# Swapping residues in a minibinder against a bacterial acyltransferase

The target is a bacterial acyltransferase, possibly a single domain of it.

Target sequence: MHLICADKAEIKIGDNVRFANGFQHIGCSNGIRIGNNVLVAAFVHINDGNHKYVDIDIPIINQGSYSKGKIKIGNNVWIGHSAHILGGVEIGDNVVIGAGAVVTRNIPPFSVAVGNPARVIKKYDKGIKKWIRV

Starting binder: DSNLAGARLLIPPGPGVKEIKLIVPSKKAPNDLEKTLKLSDFEIDKTYPEELVDPETGYVIKIDVTKNEDGSLSVEFLSDN

A model of the two together, with the target as the first chain:
């Protein structure tokens, strides 16, 4: 993981991306990339920043911040209402993120992930052309 | 085709961030449209018209940028012309 807070940050949005009515929160310390054909529902939070906290001899507010790495969101993704995407997370192509989910780890392609922390509950099986429970 | 018209994004910069580069596509331009927003250029509670530009062709998409009291940027993508 690259733990650098940069003075220059980047937000890149692909083709055919729709942000639903309401605010989406995009906290950018390093970089956020969104691919093509992505639906971002209302009140989604995408934030690649974090606070340092491990030195108990320094107040947390004085320990500084870092990025766990860029956030990458693939193609053909639906990010459900009020979901949170955290730093360093890569979301693959053809993914559904359930409403209110908190994504703390990479989500492989062809997956449905829900919950806090988010867990994959369905995968698409190309052989039988169906979403199956996992 | 990018259908960003009407989108409203709240963009709090991370600590130490001085510039935020926005990069979006358009079907009306061969290259991505870009704008670098230098945070020091924006006064709090004022709205600034800005343009994302294809550097090769000059094609633009218009946005409004407002710097909020907490230092975050509110970015609204305007309707096409």
């Amino acid at each position: 993981m690259h733990l650098i807070c940069a003075d220059k940050a980047e937000i890149k949005i692909g083709d055919n991306v729709r942000f639903a009515n309401g605010f989406q929160h995009i906290g950018c310390s390093n970089g956020i990339r969104i691919g093509n054909n992505v639906l971002v529902a209302a009140f989604v939070h995408i934030n690649d920043g974090n606070h340092k906290y491990v030195d108990i001899d320094i107040p947390i507010i004085n320990q500084g911040s870092y990025s766990k790495g860029k956030i990458k969101i693939g193609n053909n993704v639906w990010i459900g209402h009020s979901a949170h995407i955290l730093g360093g997370v890569e979301i693959g192509d053809n993914v559904v993120i359930g409403a209110g989910a908190v994504v703390t780890r990479n989500i492989p392609p062809f997956s449905v992930a829900v919950g806090n922390p988010a867990r994959v509950i369905k995968k698409y099986d190309k052989g039988i052309k169906k979403w199956i429970r996992v | 085709d990018s259908n960003l018209a009407g989108a409203r994004l709240l963009i709090p910069p991370g600590p130490g961030v001085k510039e935020i580069k926005l990069i979006v596509p358009s079907k009306k331009a061969p290259n991505d449209l870009e704008k670098t927003l230098k945070l020091s250029d924006f006064e709090i509670d004022k709205t600034y018209p800005e343009e994302l530009v294809d550097p090769e062709t000059g094609y633009v998409i218009k946005i409004d940028v407002t710097k909020n009291e907490d230092g975050s940027l509110s970015v609204e993508f305007l309707s096409d012309n």

Every structure and binding effect described here comes from computation, not from measurement.

## 1. p.Val60Ser

Binder Val60 sits in strand 5 and has no steady contact with the target. With serine there, the prediction is essentially unchanged, so the starting binder remains the working design. Ser60 makes no lasting contact either, which probably explains the indifference.

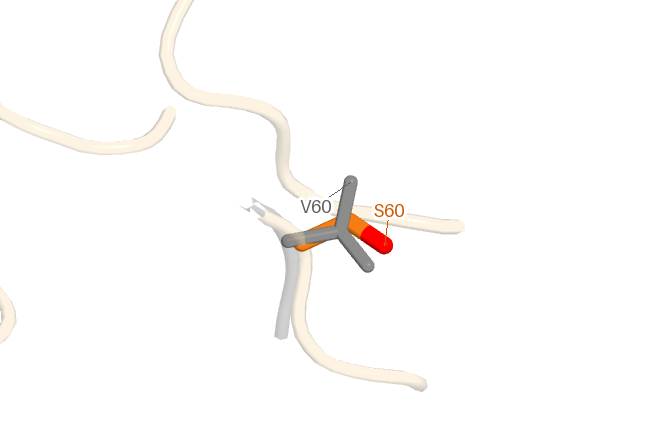
The p.Val60Ser swap, with the old side chain gray and the new one orange; target residues, blue in close-ups, are too distant to appear. Dashes in these pictures mark polar contacts in a single prediction; the text goes by what most predictions agree on, which may be fewer bonds.

## 2. p.Asn3Leu, p.Pro15Tyr and p.Val24Asp

In the binder's loops, Asn3 grazes target Asn16 and Val17, and Pro15 rests against target Ser65. Val24, in strand 2, contacts target Ile13. This variant comes out far behind in the prediction and is dropped. It cannot be placed reliably on the target. Pressing a charged aspartate against isoleucine is a plausible cause, but the three swaps cannot be judged separately.

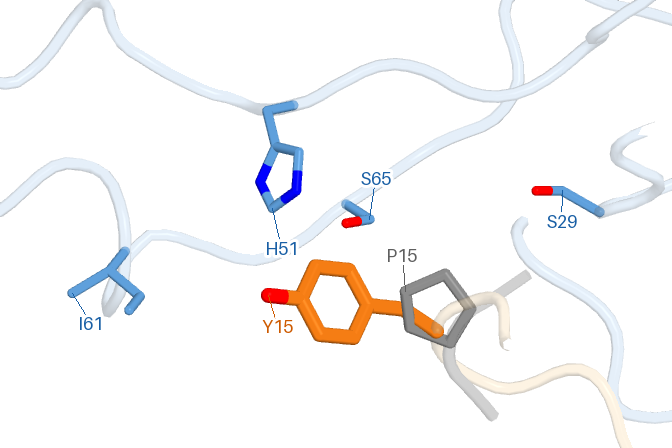
The p.Pro15Tyr swap, overlaid on the earlier design's pose, with target Ser29, His51, Ile61 and Ser65.

## 3. p.Gly14Ala

Binder Gly14, in a loop, shares a backbone hydrogen bond with target Cys28. The alanine variant is a poorer predicted binder, so glycine stays. Ala14 touches target Ser29, but binder positions 12 and 14 both lose their backbone bonds to target Cys28. Glycine may permit a loop shape that even a methyl group disturbs.

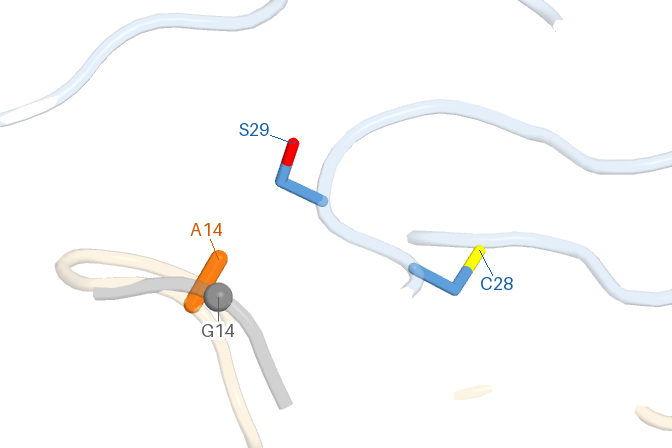
The p.Gly14Ala swap beside target Cys28 and Ser29.

## 4. p.Gly14Glu

The same glycine, bonded to target Cys28, now becomes glutamate. The modelled interface deteriorates, and the swap is set aside. Glu14 hydrogen-bonds to target Ser29, yet the same backbone bonds disappear. When such different side chains cause the same loss, the likely problem is the removal of glycine itself.

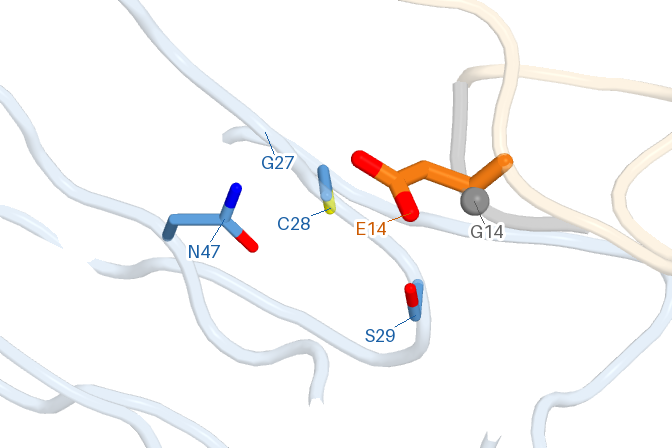
The p.Gly14Glu swap with target Gly27, Cys28, Ser29 and Asn47.

## 5. p.Ala7Gln

Ala7, in binder strand 1, lies against target Phe19. Glutamine comes out about level in the prediction and is not kept. It preserves that contact and adds a hydrogen bond to the Phe19 backbone. The cost of immobilizing and desolvating a flexible polar side chain may cancel the gain.

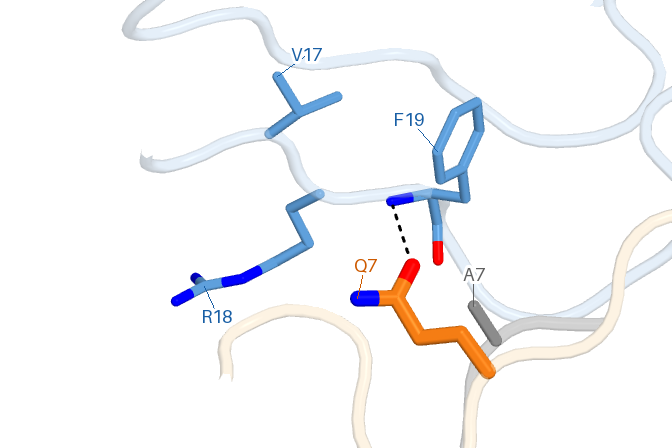
The p.Ala7Gln swap near target Val17, Arg18 and Phe19.

## 6. p.Ile11Val

Binder Ile11, in strand 1, meets the target's own Ile11. Shortening it to valine makes little difference to predicted binding, and the working design keeps isoleucine. Valine reaches the same partner, suggesting that either branched hydrophobic side chain is enough.

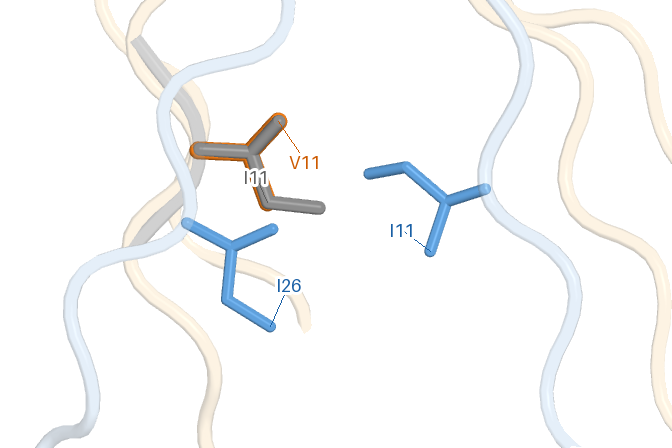
The p.Ile11Val swap facing target Ile11 and Ile26.

## 7. p.Pro25Lys

Pro25, in binder strand 2, sits against target Gly14 and Asp15. The swap is predicted to stabilize the complex and joins the working design.

Lys25 keeps those contacts and adds a backbone hydrogen bond with target Ile13. Elsewhere, the backbones of binder Arg8 and Lys27 gain bonds to target Gln24 and Asp15, respectively. Proline lacks the amide hydrogen that paired strands use, so the benefit probably owes more to restoring that donor than to lysine's charge.

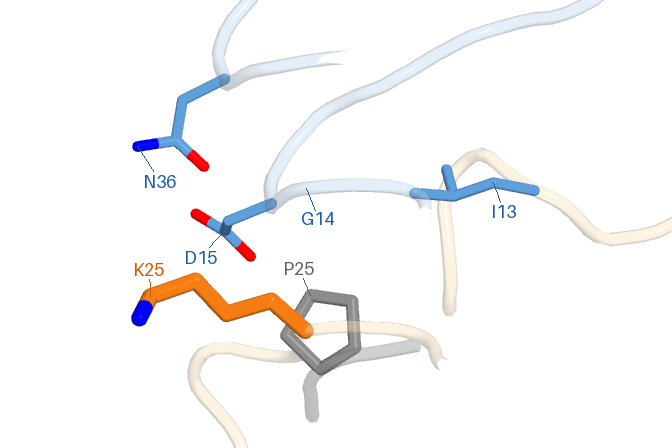
The p.Pro25Lys swap with target Ile13, Gly14, Asp15 and Asn36.

## 8. p.Ala7Lys

Lysine replaces the small binder alanine that contacts target Phe19. The variant is far inferior by the score and is discarded. Lys7 still touches Phe19 and hydrogen-bonds to its backbone and to target Asn21, while binder Asn3 meets target Arg18. However, the bonds just gained by binder Arg8 and Lys27 vanish. Since glutamine is tolerated, albeit in the starting binder, lysine's charge or reach may be shifting the wider interface.

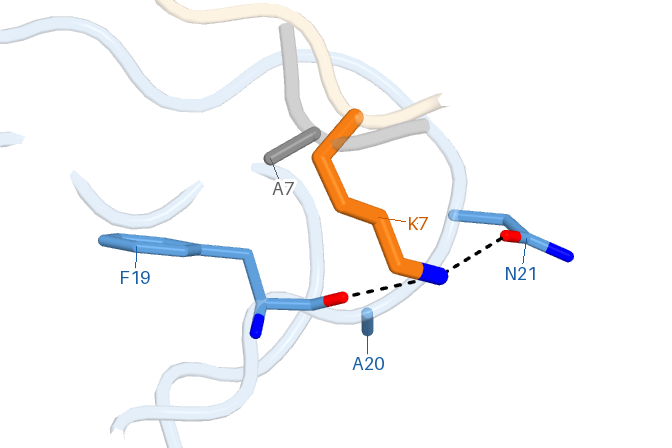
The p.Ala7Lys swap beside target Phe19, Ala20 and Asn21.

## 9. p.Leu9Thr

Leu9, in binder strand 1, nestles against target Phe19 and Ile26. Threonine gives a much poorer predicted binder, so leucine stays. No dependable bound arrangement emerges. A shorter, partly polar side chain presumably cannot cover this hydrophobic patch.

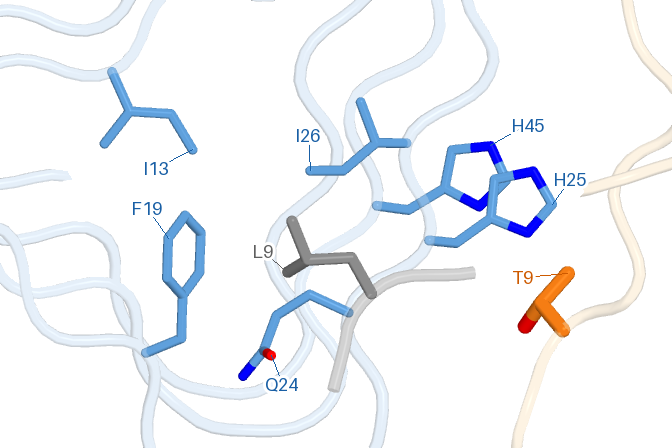
The p.Leu9Thr swap, overlaid on the earlier design's pose, with target residues including Ile13, Phe19 and Ile26.

## 10. p.Arg8Phe

Arg8, in binder strand 1, leans on target Phe23 and pairs its backbone with target Gln24. With phenylalanine, the modelled interface deteriorates sharply, and the swap is rejected.

Phe8 instead contacts target Phe19 and Ile26. Binder Leu9 takes over the bond to target Gln24, and binder Ala5 pairs with target Val17 and Phe19, while binder Asn3, Leu4 and Ala7 lose contacts. The strand appears to slip out of register, perhaps because the new ring competes for the hydrophobic patch.

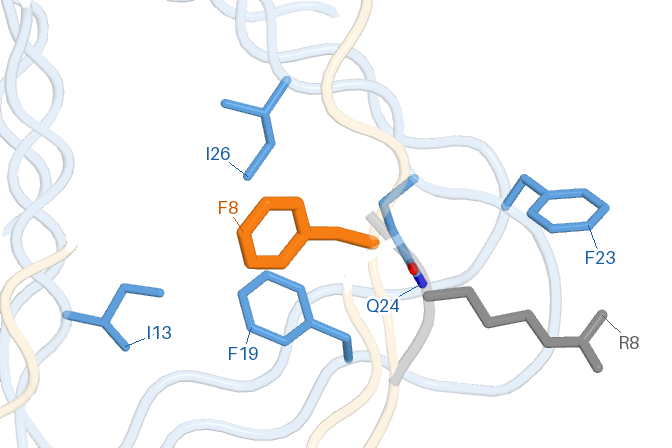
The p.Arg8Phe swap among target Ile13, Phe19, Phe23, Gln24 and Ile26.

## 11. p.Asp1Ser, p.Pro15Asp and p.Ser26Thr

All three positions lie in binder loops. Asp1 has no steady partner, Pro15 contacts target Ser65, and Ser26 brushes target Asp15. The variant comes out ahead in the prediction, and all three swaps are carried forward.

Binder Asp15 keeps the contact with target Ser65 and adds a hydrogen bond to it. Binder Ser1 and Thr26 only skim target Asp15, with which binder Lys25 now makes a backbone bond in place of packing. A carboxylate suits a serine hydroxyl, but no single swap can be credited.

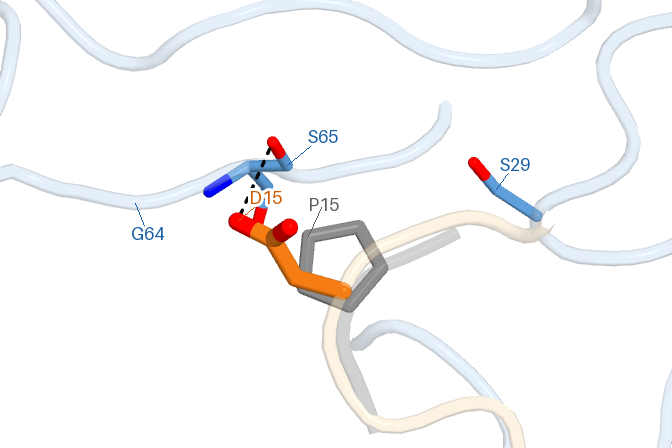
The p.Pro15Asp swap near target Ser29, Gly64 and Ser65.

## 12. p.Pro13Phe, p.Glu19Leu and p.Ile20Met

Pro13, in binder strand 1, lightly touches target Cys28. In strand 2, Glu19 pairs its backbone with target Asp7 and Ala9 and lies against target Lys8, while Ile20 contacts target Ile11. Together the swaps are predicted to destabilize the complex severely, and none is kept. The binder finds no convincing placement, so contacts cannot explain the result. Removing an acid beside a lysine is one possibility among several.

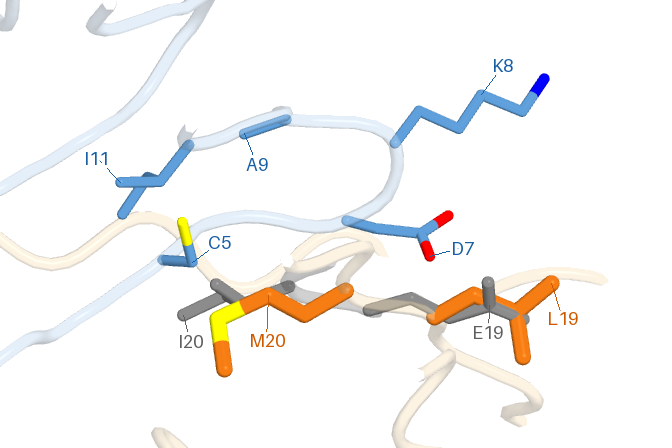
The p.Glu19Leu and p.Ile20Met swaps with target Cys5, Asp7, Lys8, Ala9 and Ile11.

## 13. p.Val17Phe

Binder Val17, in the loop between strands 1 and 2, tucks against target Ala9 and Ser29. Phenylalanine falls far behind in the prediction, and valine remains. The variant's position on the target becomes uncertain, possibly because the ring is too large for the space valine fills.

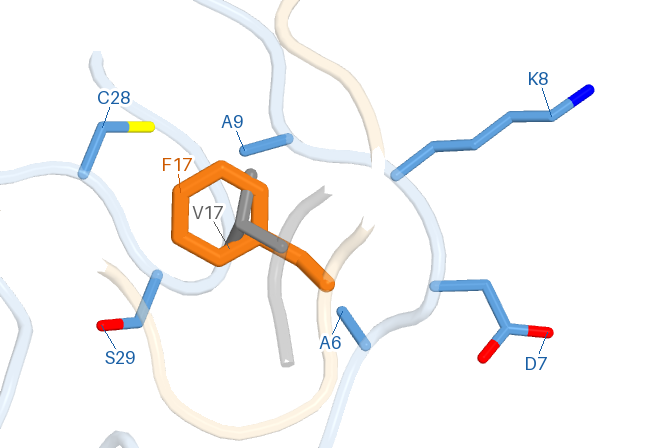
The p.Val17Phe swap with target residues including Asp7, Ala9, Cys28 and Ser29.

## 14. p.Arg8Leu, p.Leu10Asn and p.Val17Ala

Binder Arg8 engages target Phe23 and Gln24, its strand neighbour Leu10 makes backbone bonds with target Gln24 and Ile26, and binder Val17 contacts target Ala9 and Ser29. This combination is a far poorer predicted binder and is dropped.

Asn10 keeps the backbone bonds and touches target Phe23. Leu8 only grazes target Gly22 and Gln24, and Ala17 scarcely reaches target Asp7. Binder Pro12 and Gly14 lose their bonds to target Cys28. Alanine may leave the loop unsupported, although the other swaps could matter as much.

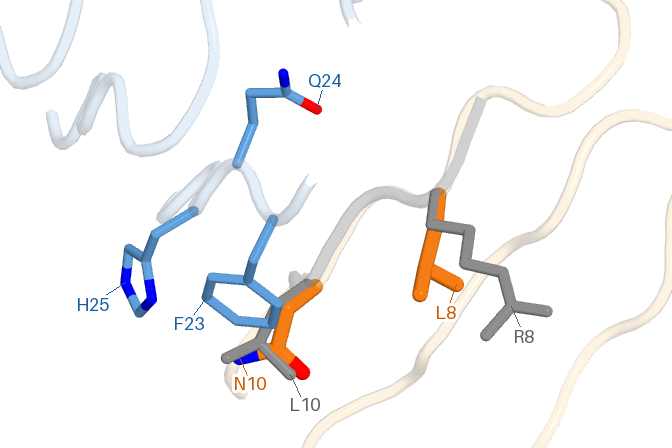
The p.Leu10Asn and p.Arg8Leu swaps along target Phe23, Gln24 and His25.

## 15. p.Arg8Ile

Isoleucine alone replaces the binder arginine that contacts target Phe23 and Gln24. By the score, the variant is greatly inferior, and arginine stays. Like phenylalanine, Ile8 moves to target Phe19 and Ile26, and binder Pro12 loses contact with target His25. A hydrophobic residue here seems to draw the strand away from its preferred alignment.

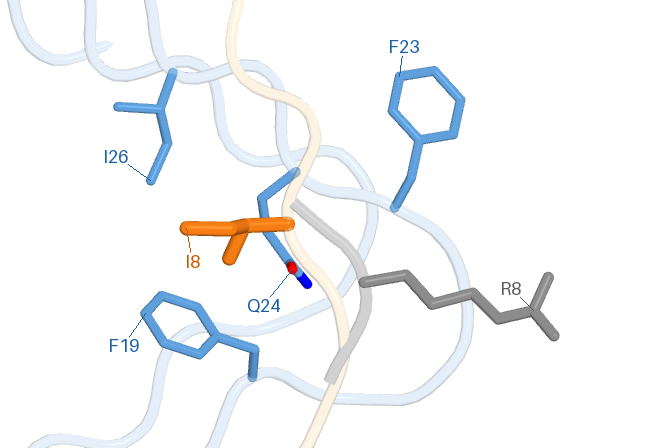
The p.Arg8Ile swap with target Phe19, Phe23, Gln24 and Ile26.

## 16. p.Pro12Gln

Pro12, in binder strand 1, rests on target His25 and Gly27 and shares a backbone bond with target Cys28. The modelled interface improves, and glutamine enters the working design. Gln12 gives up the packing but keeps the Cys28 bond and adds a backbone bond to target Ile26. As at position 25, the likely gain is an amide hydrogen that extends strand pairing.

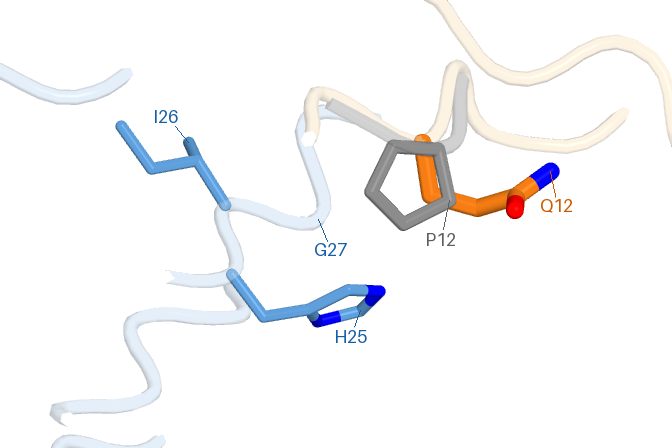
The p.Pro12Gln swap beside target His25, Ile26 and Gly27.

## The resulting design and what the predictions favor

The best design carries p.Asp1Ser, p.Pro12Gln, p.Pro15Asp, p.Pro25Lys and p.Ser26Thr, and is a far better predicted binder than the start.

Final binder: SSNLAGARLLIQPGDGVKEIKLIVKTKKAPNDLEKTLKLSDFEIDKTYPEELVDPETGYVIKIDVTKNEDGSLSVEFLSDN

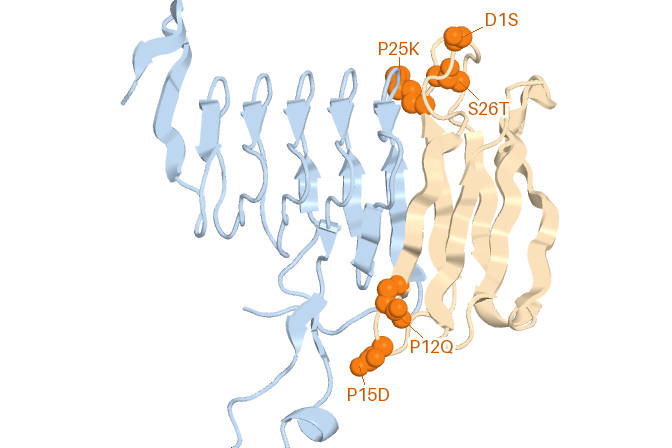
The whole final complex, with the target pale blue, the binder pale orange and the side chains that differ from the start as orange spheres.

The predictions favor a binder that pairs its backbone with the target's strands. Binder residues 10 to 14 follow target Gln24 to Cys28, and binder residues 18 to 25 follow target Asp7 to Asp15. Positions 12 and 25 do better with a backbone donor than with proline, although only glutamine and lysine, respectively, are tested.

Hydrophobic side chains of suitable size support this pairing. The favored choices are leucine at binder position 9 against target Phe19 and Ile26, isoleucine or valine at 11 against target Ile11, and a compact valine at 17. In the loop, glycine is preferred at 14, and aspartate at 15 is compatible with target Ser65. Binder Asp32 keeps a salt bridge to target Lys12, though its contribution is untested.

The predictions disfavor lysine at binder position 7, hydrophobic replacements for Arg8, a small polar residue at 9, a side chain at 14 and an aromatic ring at 17. Across these variants, a new side-chain contact tends not to make up for disturbed backbone pairing.